The site on methylmalonyl-CoA epimerase from Bacteroidota posed a problem of mixed chemistry. Hydrophobic side chains lay among histidines, glutamates and lysines, so a binder had to cover greasy surface without stranding polar groups. The partner here was a helical minibinder of 91 residues.

Target: MHHIEHIGIAVKSLAASQPLFETLLNTNCYKTETVEGEGVNTAFFKVGETKVELLQSIHEDGVIGKFILNKGEGIHHIAFAVENLREEIARLKAAGFRILNEEPKAGADNKWVCFLHPKDTNSVLVELCEERK

Starting binder: GDEEDKELLDEGRELFKELFGPGISEKVVLELFRKFKELARRERAKDPDPDISLEKVESVLYGINPSLAFLPEKEFRKTVTKIKKKVQKLR

Co-folded model of the target and the binder:
């Protein structure tokens, strides 16, 4: 693993949280993106090599809306950048981690992504991501 | 995209709304069925009358939205069981 690529934060309102994080991080949101498959609007901030992603559910009762209802606003997932996603998947499976999507899928920001089950990582959804070439 | 897709959309919205919410998009519903048809076809290549595992159905769902892993396990497995029954019939 190279570095923390991003931290995703579930928020009720991008309109409220985006200005807050612009002030906190002393930088502007550099991109917004709708991830229809995940049902979210995302706002992106860059802090060194790491991104902070604010995630608002497109529909109040969508998956991120349900997350917030049950757990509140806060850290939703942490993503680690890896050089070879398939090698990392194989290594982590051999170590006993449950892989949610064994076939890498296209993620935001031109990445291949895979996720670990949060029950194996102290209730944190862990993402592994590799640059798409 | 045909008359079968139109019928699948109506059924899929009802089937998947417990997991994804009633606002689930048509594109996501169709993608789910496309992936489930692929799964069913792959399993039939191994066994003409397969018993497709809940774990394989879950993997397709997580591939669309990994945040589903935060749902209460009892609620999630109940819906996955319903989805499995539909997947077993897909061609």
């Amino acid at each position: 693993m190279h570095h923390i690529e991003h931290i995703g934060i579930a928020v009720k309102s991008l309109a409220a949280s985006q200005p807050l994080f612009e002030t906190l991080l002393n930088t502007n949101c550099y991109k917004t993106e709708t991830v229809e498959g995940e049902g979210v609007n995302t706002a992106f901030f860059k802090v060194g090599e790491t991104k902070v992603e604010l995630l608002q559910s497109i529909h109040e009762d969508g998956v991120i809306g349900k997350f917030i209802l049950n757990k509140g606003e806060g850290i939703h997932h942490i993503a680690f950048a890896v050089e070879n996603l398939r090698e990392e998947i194989a290594r982590l499976k051999a170590a006993g981690f449950r892989i949610l999507n064994e076939e890498p899928k296209a993620g935001a920001d031109n990445k291949w992504v895979c996720f670990l089950h949060p029950k194996d990582t102290n209730s944190v959804l862990v993402e592994l991501c590799e640059e798409r070439k | 995209g045909d008359e079968e897709d139109k019928e699948l959309l109506d059924e899929g919205r009802e089937l998947f709304k417990e997991l994804f919410g009633p606002g689930i998009s048509e594109k996501v519903v169709l993608e789910l069925f496309r992936k489930f048809k692929e799964l069913a076809r792959r399993e039939r290549a191994k066994d003409p009358d397969p018993d497709i595992s809940l774990e394989k159905v879950e993997s397709v769902l997580y591939g669309i939205n990994p945040s589903l892993a935060f749902l209460p396990e009892k609620e999630f497995r109940k819906t996955v069981t319903k989805i499995k029954k539909k997947v077993q019939k897909l061609r």

Every structure and every effect on binding here was a computational judgment of a modelled interface, not a measurement. Each variant was built on the parent, the best design up to that point. Swaps are always in the binder, and residues written like K66 are the target's unless marked otherwise.

## Variant 1

The swaps were V to T at position 28, Y to V at 62, N to F at 65 and L to E at 71. The tyrosine had rested on L100, and the asparagine had touched V63 and hydrogen-bonded to the E38 backbone. The valine and leucine had been peripheral.

The outcome was a large predicted loss of binding, with no reliable pose. Phenylalanine cannot make asparagine's side-chain hydrogen bond, which may have contributed.

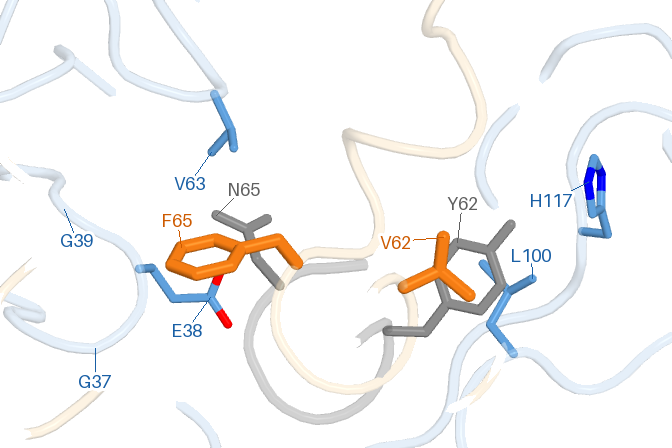
N to F at 65 and Y to V at 62, with old side chains gray, new ones orange, and target residues including E38, V63 and L100 blue. Throughout, dashed lines are the polar contacts of just the one model drawn; a bond that most other predictions lack is treated as absent in the text.

## Variant 2

This variant changed G to D at position 23, S to N at 59 and F to Q at 70. The glycine backbone had bonded to H59, and the serine to the L100 backbone. The phenylalanine had lain against F67, K71, H76, P118 and L125.

Predicted affinity hardly moved, and the parent stayed. The glutamine kept F67 and L125 and hydrogen-bonded to H76, while the asparagine reached R98. The aspartate touched H59 but sat near the like-charged D61. New polar contacts may have offset lost packing.

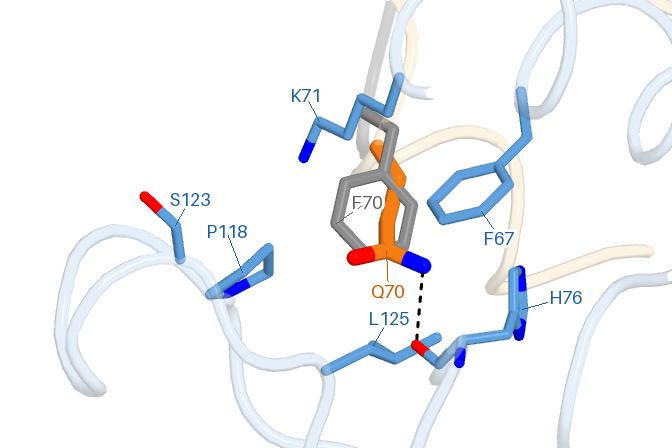
F to Q at 70, beside target F67, H76 and L125.

## Variant 3

Here K went to Y at position 27, G to P at 63 and E to N at 73. The old residues had, respectively, touched E36, bonded to K105 through the backbone, and formed a salt bridge with K119.

Modelled binding fell steeply, and no dependable pose emerged. Proline could have distorted the binder's third helix, though losing the salt bridge was another candidate.

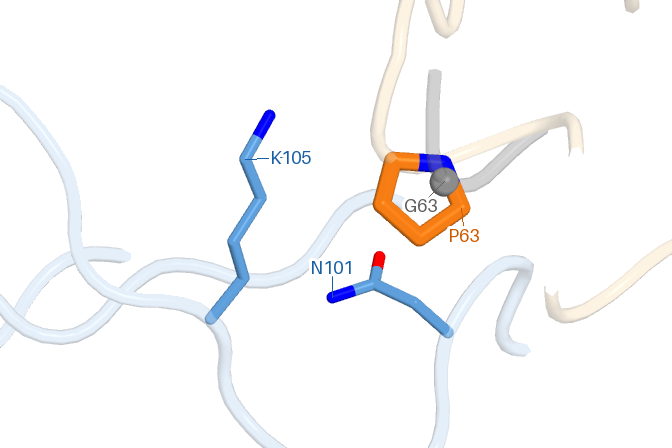
G to P at 63, near target N101 and K105.

## Variant 4

The swaps were G to D at position 23, G to L at 63 and I to K at 64. All had made backbone hydrogen bonds, the first to H59 and the others to K105.

The outcome was a predicted loss of binding. The leucine kept its bond and touched N101 and K105, whereas the lysine lost its bond and lay against G37. Repulsion was plausible, between the new lysine and K105 or between the aspartate and D61.

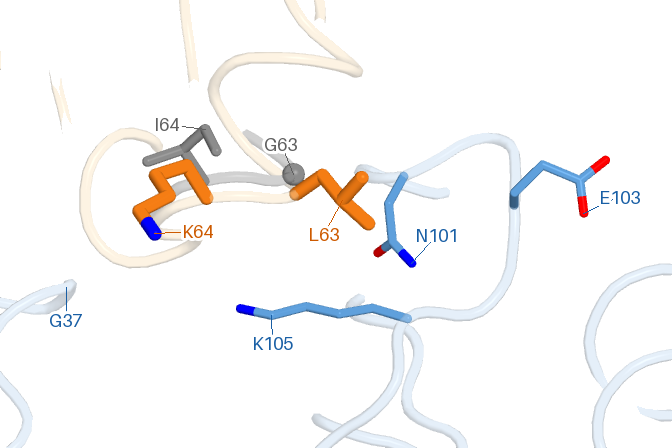
G to L at 63 and I to K at 64, near target G37, N101 and K105.

## Variant 5

This variant changed K to F at position 17, S to N at 25, Y to E at 62 and P to K at 66. The old residues had grazed K66, hydrogen-bonded to E36, covered L100 and rested on F115, in that order.

A large affinity loss was predicted, with no trustworthy pose. Charges facing the hydrophobic L100 and F115 were a likely liability.

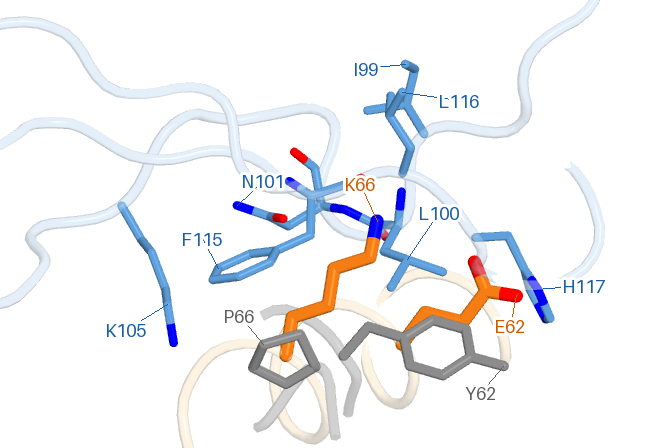
P to K at 66 and Y to E at 62, laid onto the parent's pose near target L100 and F115.

## Variant 6

Here K went to D at position 27, I to Y at 64 and F to M at 70, replacing residues that had met E36, K105 and the patch around F67, respectively.

Modelled binding stayed put, so the parent remained. The methionine held F67, P118 and L125, and the tyrosine hydrogen-bonded to the G37 backbone. The aspartate lost E36, and the binder loosened around V63. Gains and losses apparently cancelled.

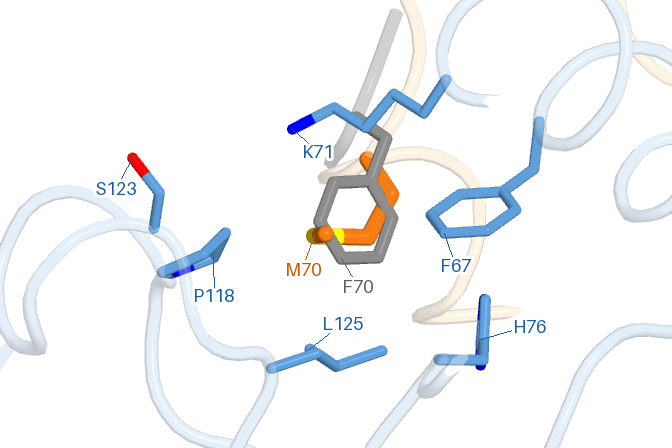
F to M at 70, beside target F67, P118 and L125.

## Variant 7

The swaps were F to L at position 20, G to K at 21, Y to F at 62 and N to Y at 65. The first pair had skimmed D61 and K66, the tyrosine had covered L100, and the asparagine had bonded to E38.

The outcome was a large computed loss, leaving the pose uncertain. As in variant 1, a ring had replaced the small asparagine, perhaps crowding the target's loop.

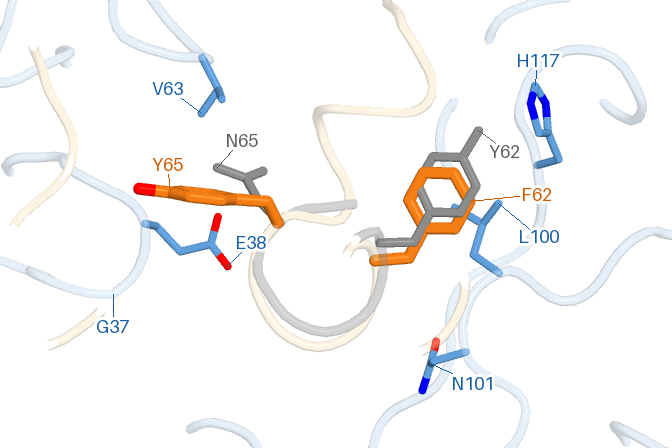
N to Y at 65 and Y to F at 62, near target E38, V63 and L100.

## Variant 8

This variant changed K to D at position 27, P to V at 66, S to D at 67 and F to Y at 70. The lysine had touched E36, the proline F115, the serine V63 and H76, and the phenylalanine the F67 patch.

Predicted affinity dropped sharply, without a credible pose. Burying an aspartate near V63 could have been costly, as could removing proline from the start of the binder's fourth helix.

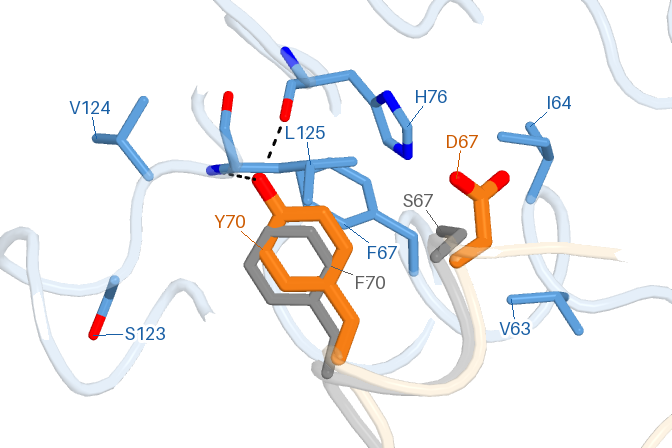
F to Y at 70 and S to D at 67, near target V63, F67 and H76.

## Variant 9

Here E went to Q at position 18, Y to L at 62 and N to D at 65. The old residues had engaged K66, L100 and the E38 backbone, respectively.

Modelled binding went far down, and the binder found no convincing placement. Aspartate keeps asparagine's shape, but cannot donate its side-chain hydrogen bond and would bring negative charge toward E38. The change at 62 could also have been responsible.

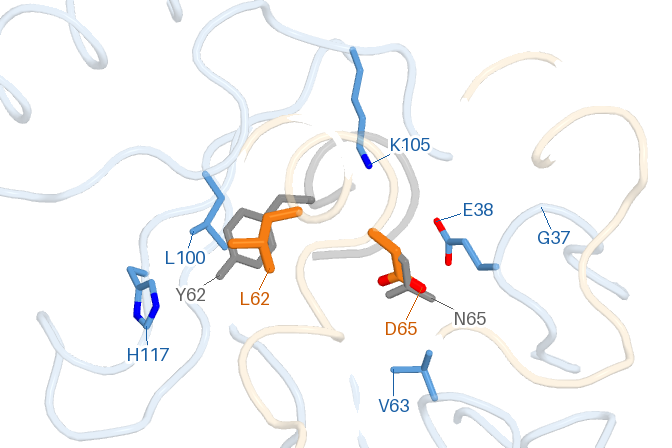
N to D at 65 and Y to L at 62, near target E38 and L100.

## Variant 10

The swaps were P to K at position 22 and F to M at 70. The proline had leaned on D61, and the phenylalanine on the F67 patch.

The outcome was a predicted gain in binding, making this the new parent. The lysine bonded to D61 through its backbone, and the methionine held F67, P118 and L125. Binder L71 and P72 settled against K66 and N70, although backbone bonds to K66 were lost. The same methionine had accompanied no gain in variant 6, so the lysine or the combination may have mattered.

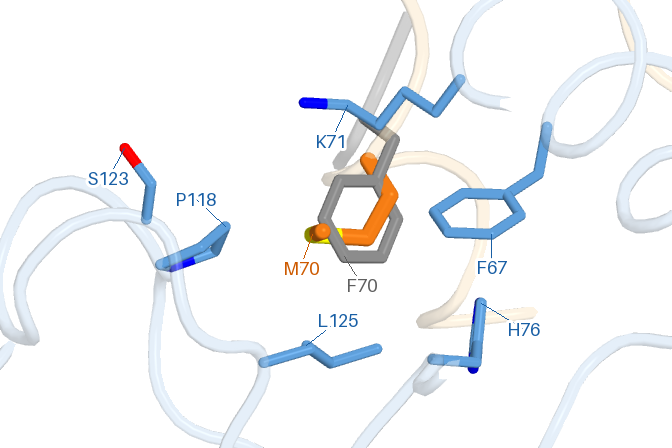
F to M at 70, among target F67, H76, P118 and L125.

## Variant 11

This variant changed K to R at position 27, A to E at 45 and S to Y at 67. In this parent, the lysine had only brushed E36, and the serine V63, I64, H76 and L125. The alanine had been away from the interface.

Predicted affinity rose, and all these swaps were carried forward. The tyrosine hydrogen-bonded to E38 and lay against I64, H76, H77 and F115, probably filling room the serine had left empty. The arginine formed a salt bridge with E36, while the glutamate found no partner.

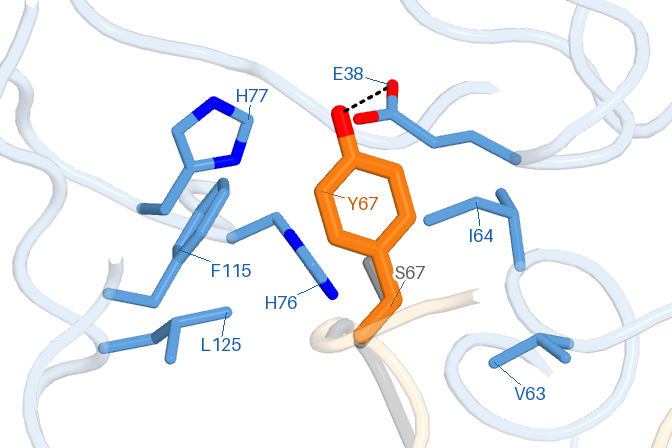
S to Y at 67, among target E38, I64, H76, H77 and F115.

## Variant 12

Here G went to L at position 12, V to F at 28, R to Y at 44 and I to L at 64. Only the isoleucine had reached the target, grazing G37 and K105.

Modelled binding went up, and this became the parent. Only the phenylalanine added contacts, covering E36 and G37, where glycine's lack of a side chain can let a ring approach the backbone. Replacing the binder's helical glycine may also have steadied its fold.

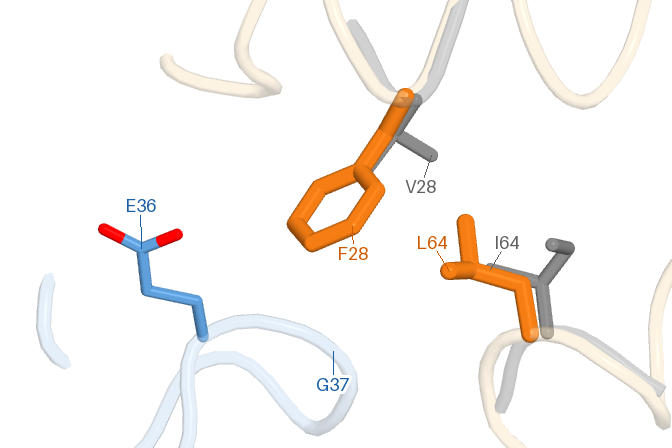
V to F at 28 and I to L at 64, beside target E36 and G37.

## Variant 13

The swaps were F to D at position 28 and Y to S at 67. The phenylalanine had covered E36 and G37, and the tyrosine had spanned E38, L55, I64, H76, H77 and F115.

The outcome was a predicted loss of binding. The aspartate made no lasting contact, the serine merely hydrogen-bonded to H76, and neighbouring binder residues lost V63 and H76. This suggested that the rings mattered, without separating their contributions.

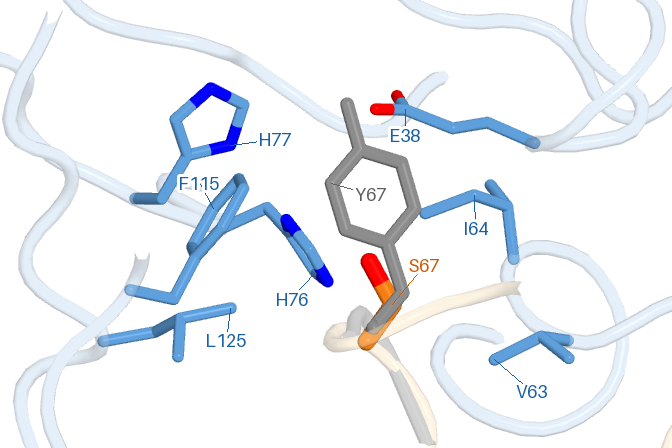
Y to S at 67, near target E38, H76 and F115.

## Variant 14

This variant changed G to N at position 23, L to Y at 64, Y to F at 67 and M to P at 70. The glycine had skimmed H59, and the leucine G37 and K105. The tyrosine had bonded to E38, and the methionine had touched F67, H76, P118 and L125.

Predicted affinity fell heavily. The phenylalanine remained well packed but lacked the E38 hydrogen bond, and the proline gave up H76 and P118. Binder R27 and F28 also released the E36 loop, so the damage was probably distributed.

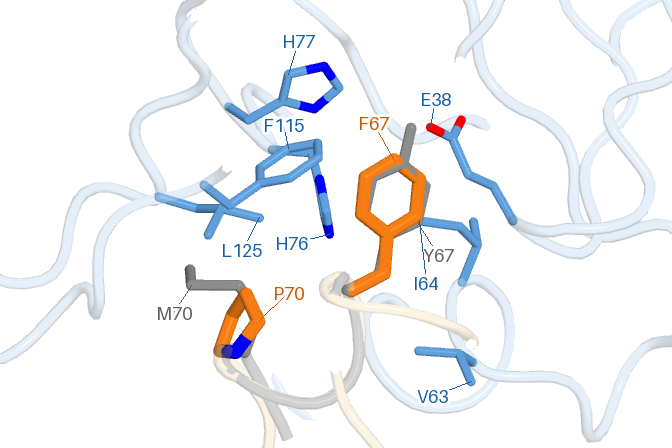
Y to F at 67 and M to P at 70, near target E38, H76, F115 and L125.

## Variant 15

Here K went to R at position 17, R to K at 27 and K to D at 74. Position 17 had grazed K66, the arginine had paired with E36, and position 74 had made no stable contact.

Modelled binding held level, and the parent was kept. None of the new residues engaged the target, so the E36 salt bridge seemed dispensable.

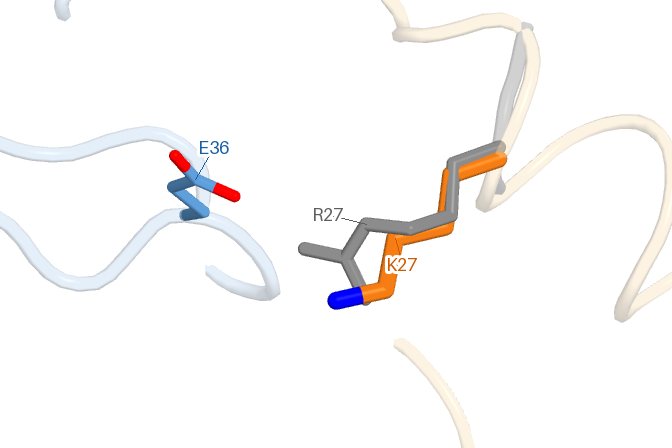
R to K at 27, near target E36.

## Variant 16

The swaps were F to M at position 20, L to T at 64 and L to Y at 71. The phenylalanine and first leucine had made only glancing contacts, while the second leucine had rested on V63 and K66.

The outcome was a computed loss of binding. The tyrosine kept K66 but lost V63, which perhaps suited leucine better. The other swaps left their contacts unchanged, but could have disturbed the binder's own packing.

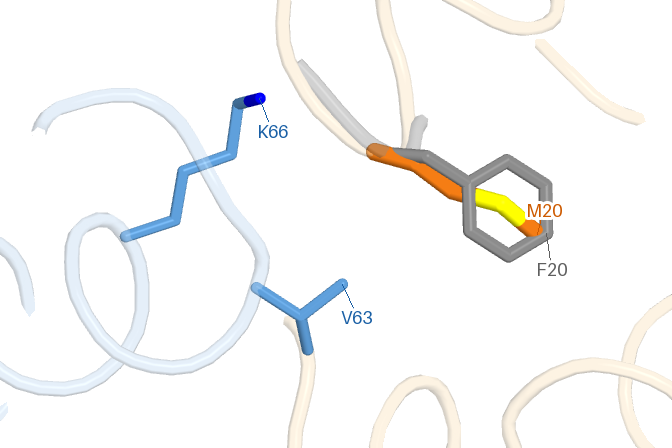
F to M at 20, near target V63 and K66.

## Variant 17

This variant changed D to E at position 2 and P to A at 50, neither of which had engaged the target.

Predicted affinity was essentially unchanged, and the parent stood. The new residues also stayed clear of the interface.

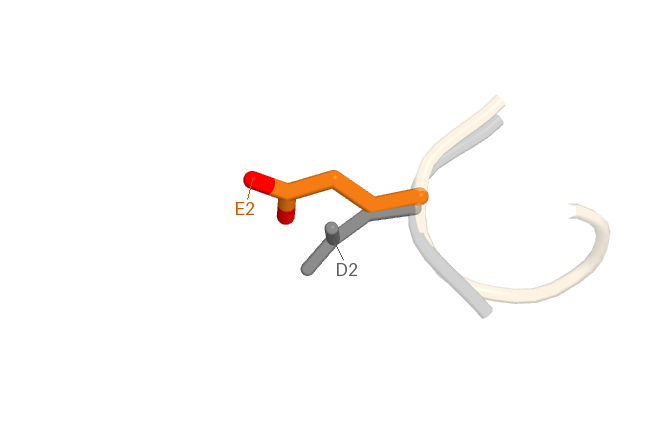
D to E at 2, with no target residue close enough to draw.

## What the target wanted

The best design was variant 12, which included the swaps from variants 10 and 11. Its modelled interface was confident, and its predicted binding far better than the start's.

Final binder: GDEEDKELLDELRELFKELFGKGISERFVLELFRKFKELARREYEKDPDPDISLEKVESVLYGLNPYLAMLPEKEFRKTVTKIKKKVQKLR

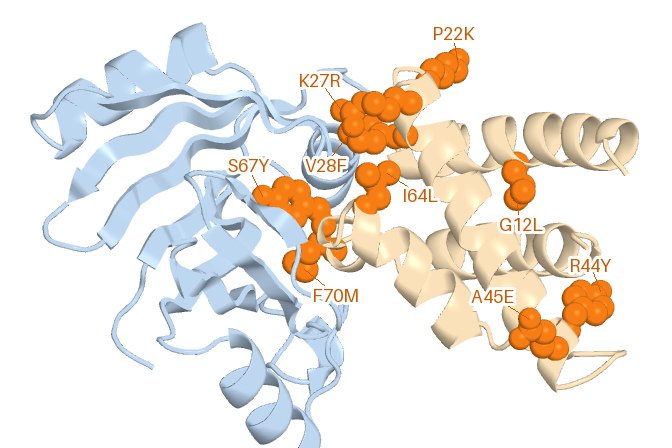
The final complex, with the target pale blue, the binder pale orange, and side chains that differ from the start as orange spheres.

The predictions favored an interface centred on the binder's fourth helix. Position 67 suited tyrosine, with its ring against H76, H77 and F115 and its hydroxyl available to E38. Position 70 suited methionine against F67, P118 and L125, though phenylalanine and glutamine were tolerated. Binder L68 and L71 covered V63, and binder A69 met L100 and P118.

At the edges, the models favored a ring at 28 over E36 and G37, and the best design kept lysine at 22 beside D61 and glutamate at 73 opposite K119. Arginine at 27 appeared optional.

The predictions also favored leaving binder Y62, N65 and P66 alone, since every variant altering any of them lost its pose, although none was tested singly. With the same caution, they argued against proline at 63 or 70, acidic residues at 28 or 67, and charges facing L100 or F115.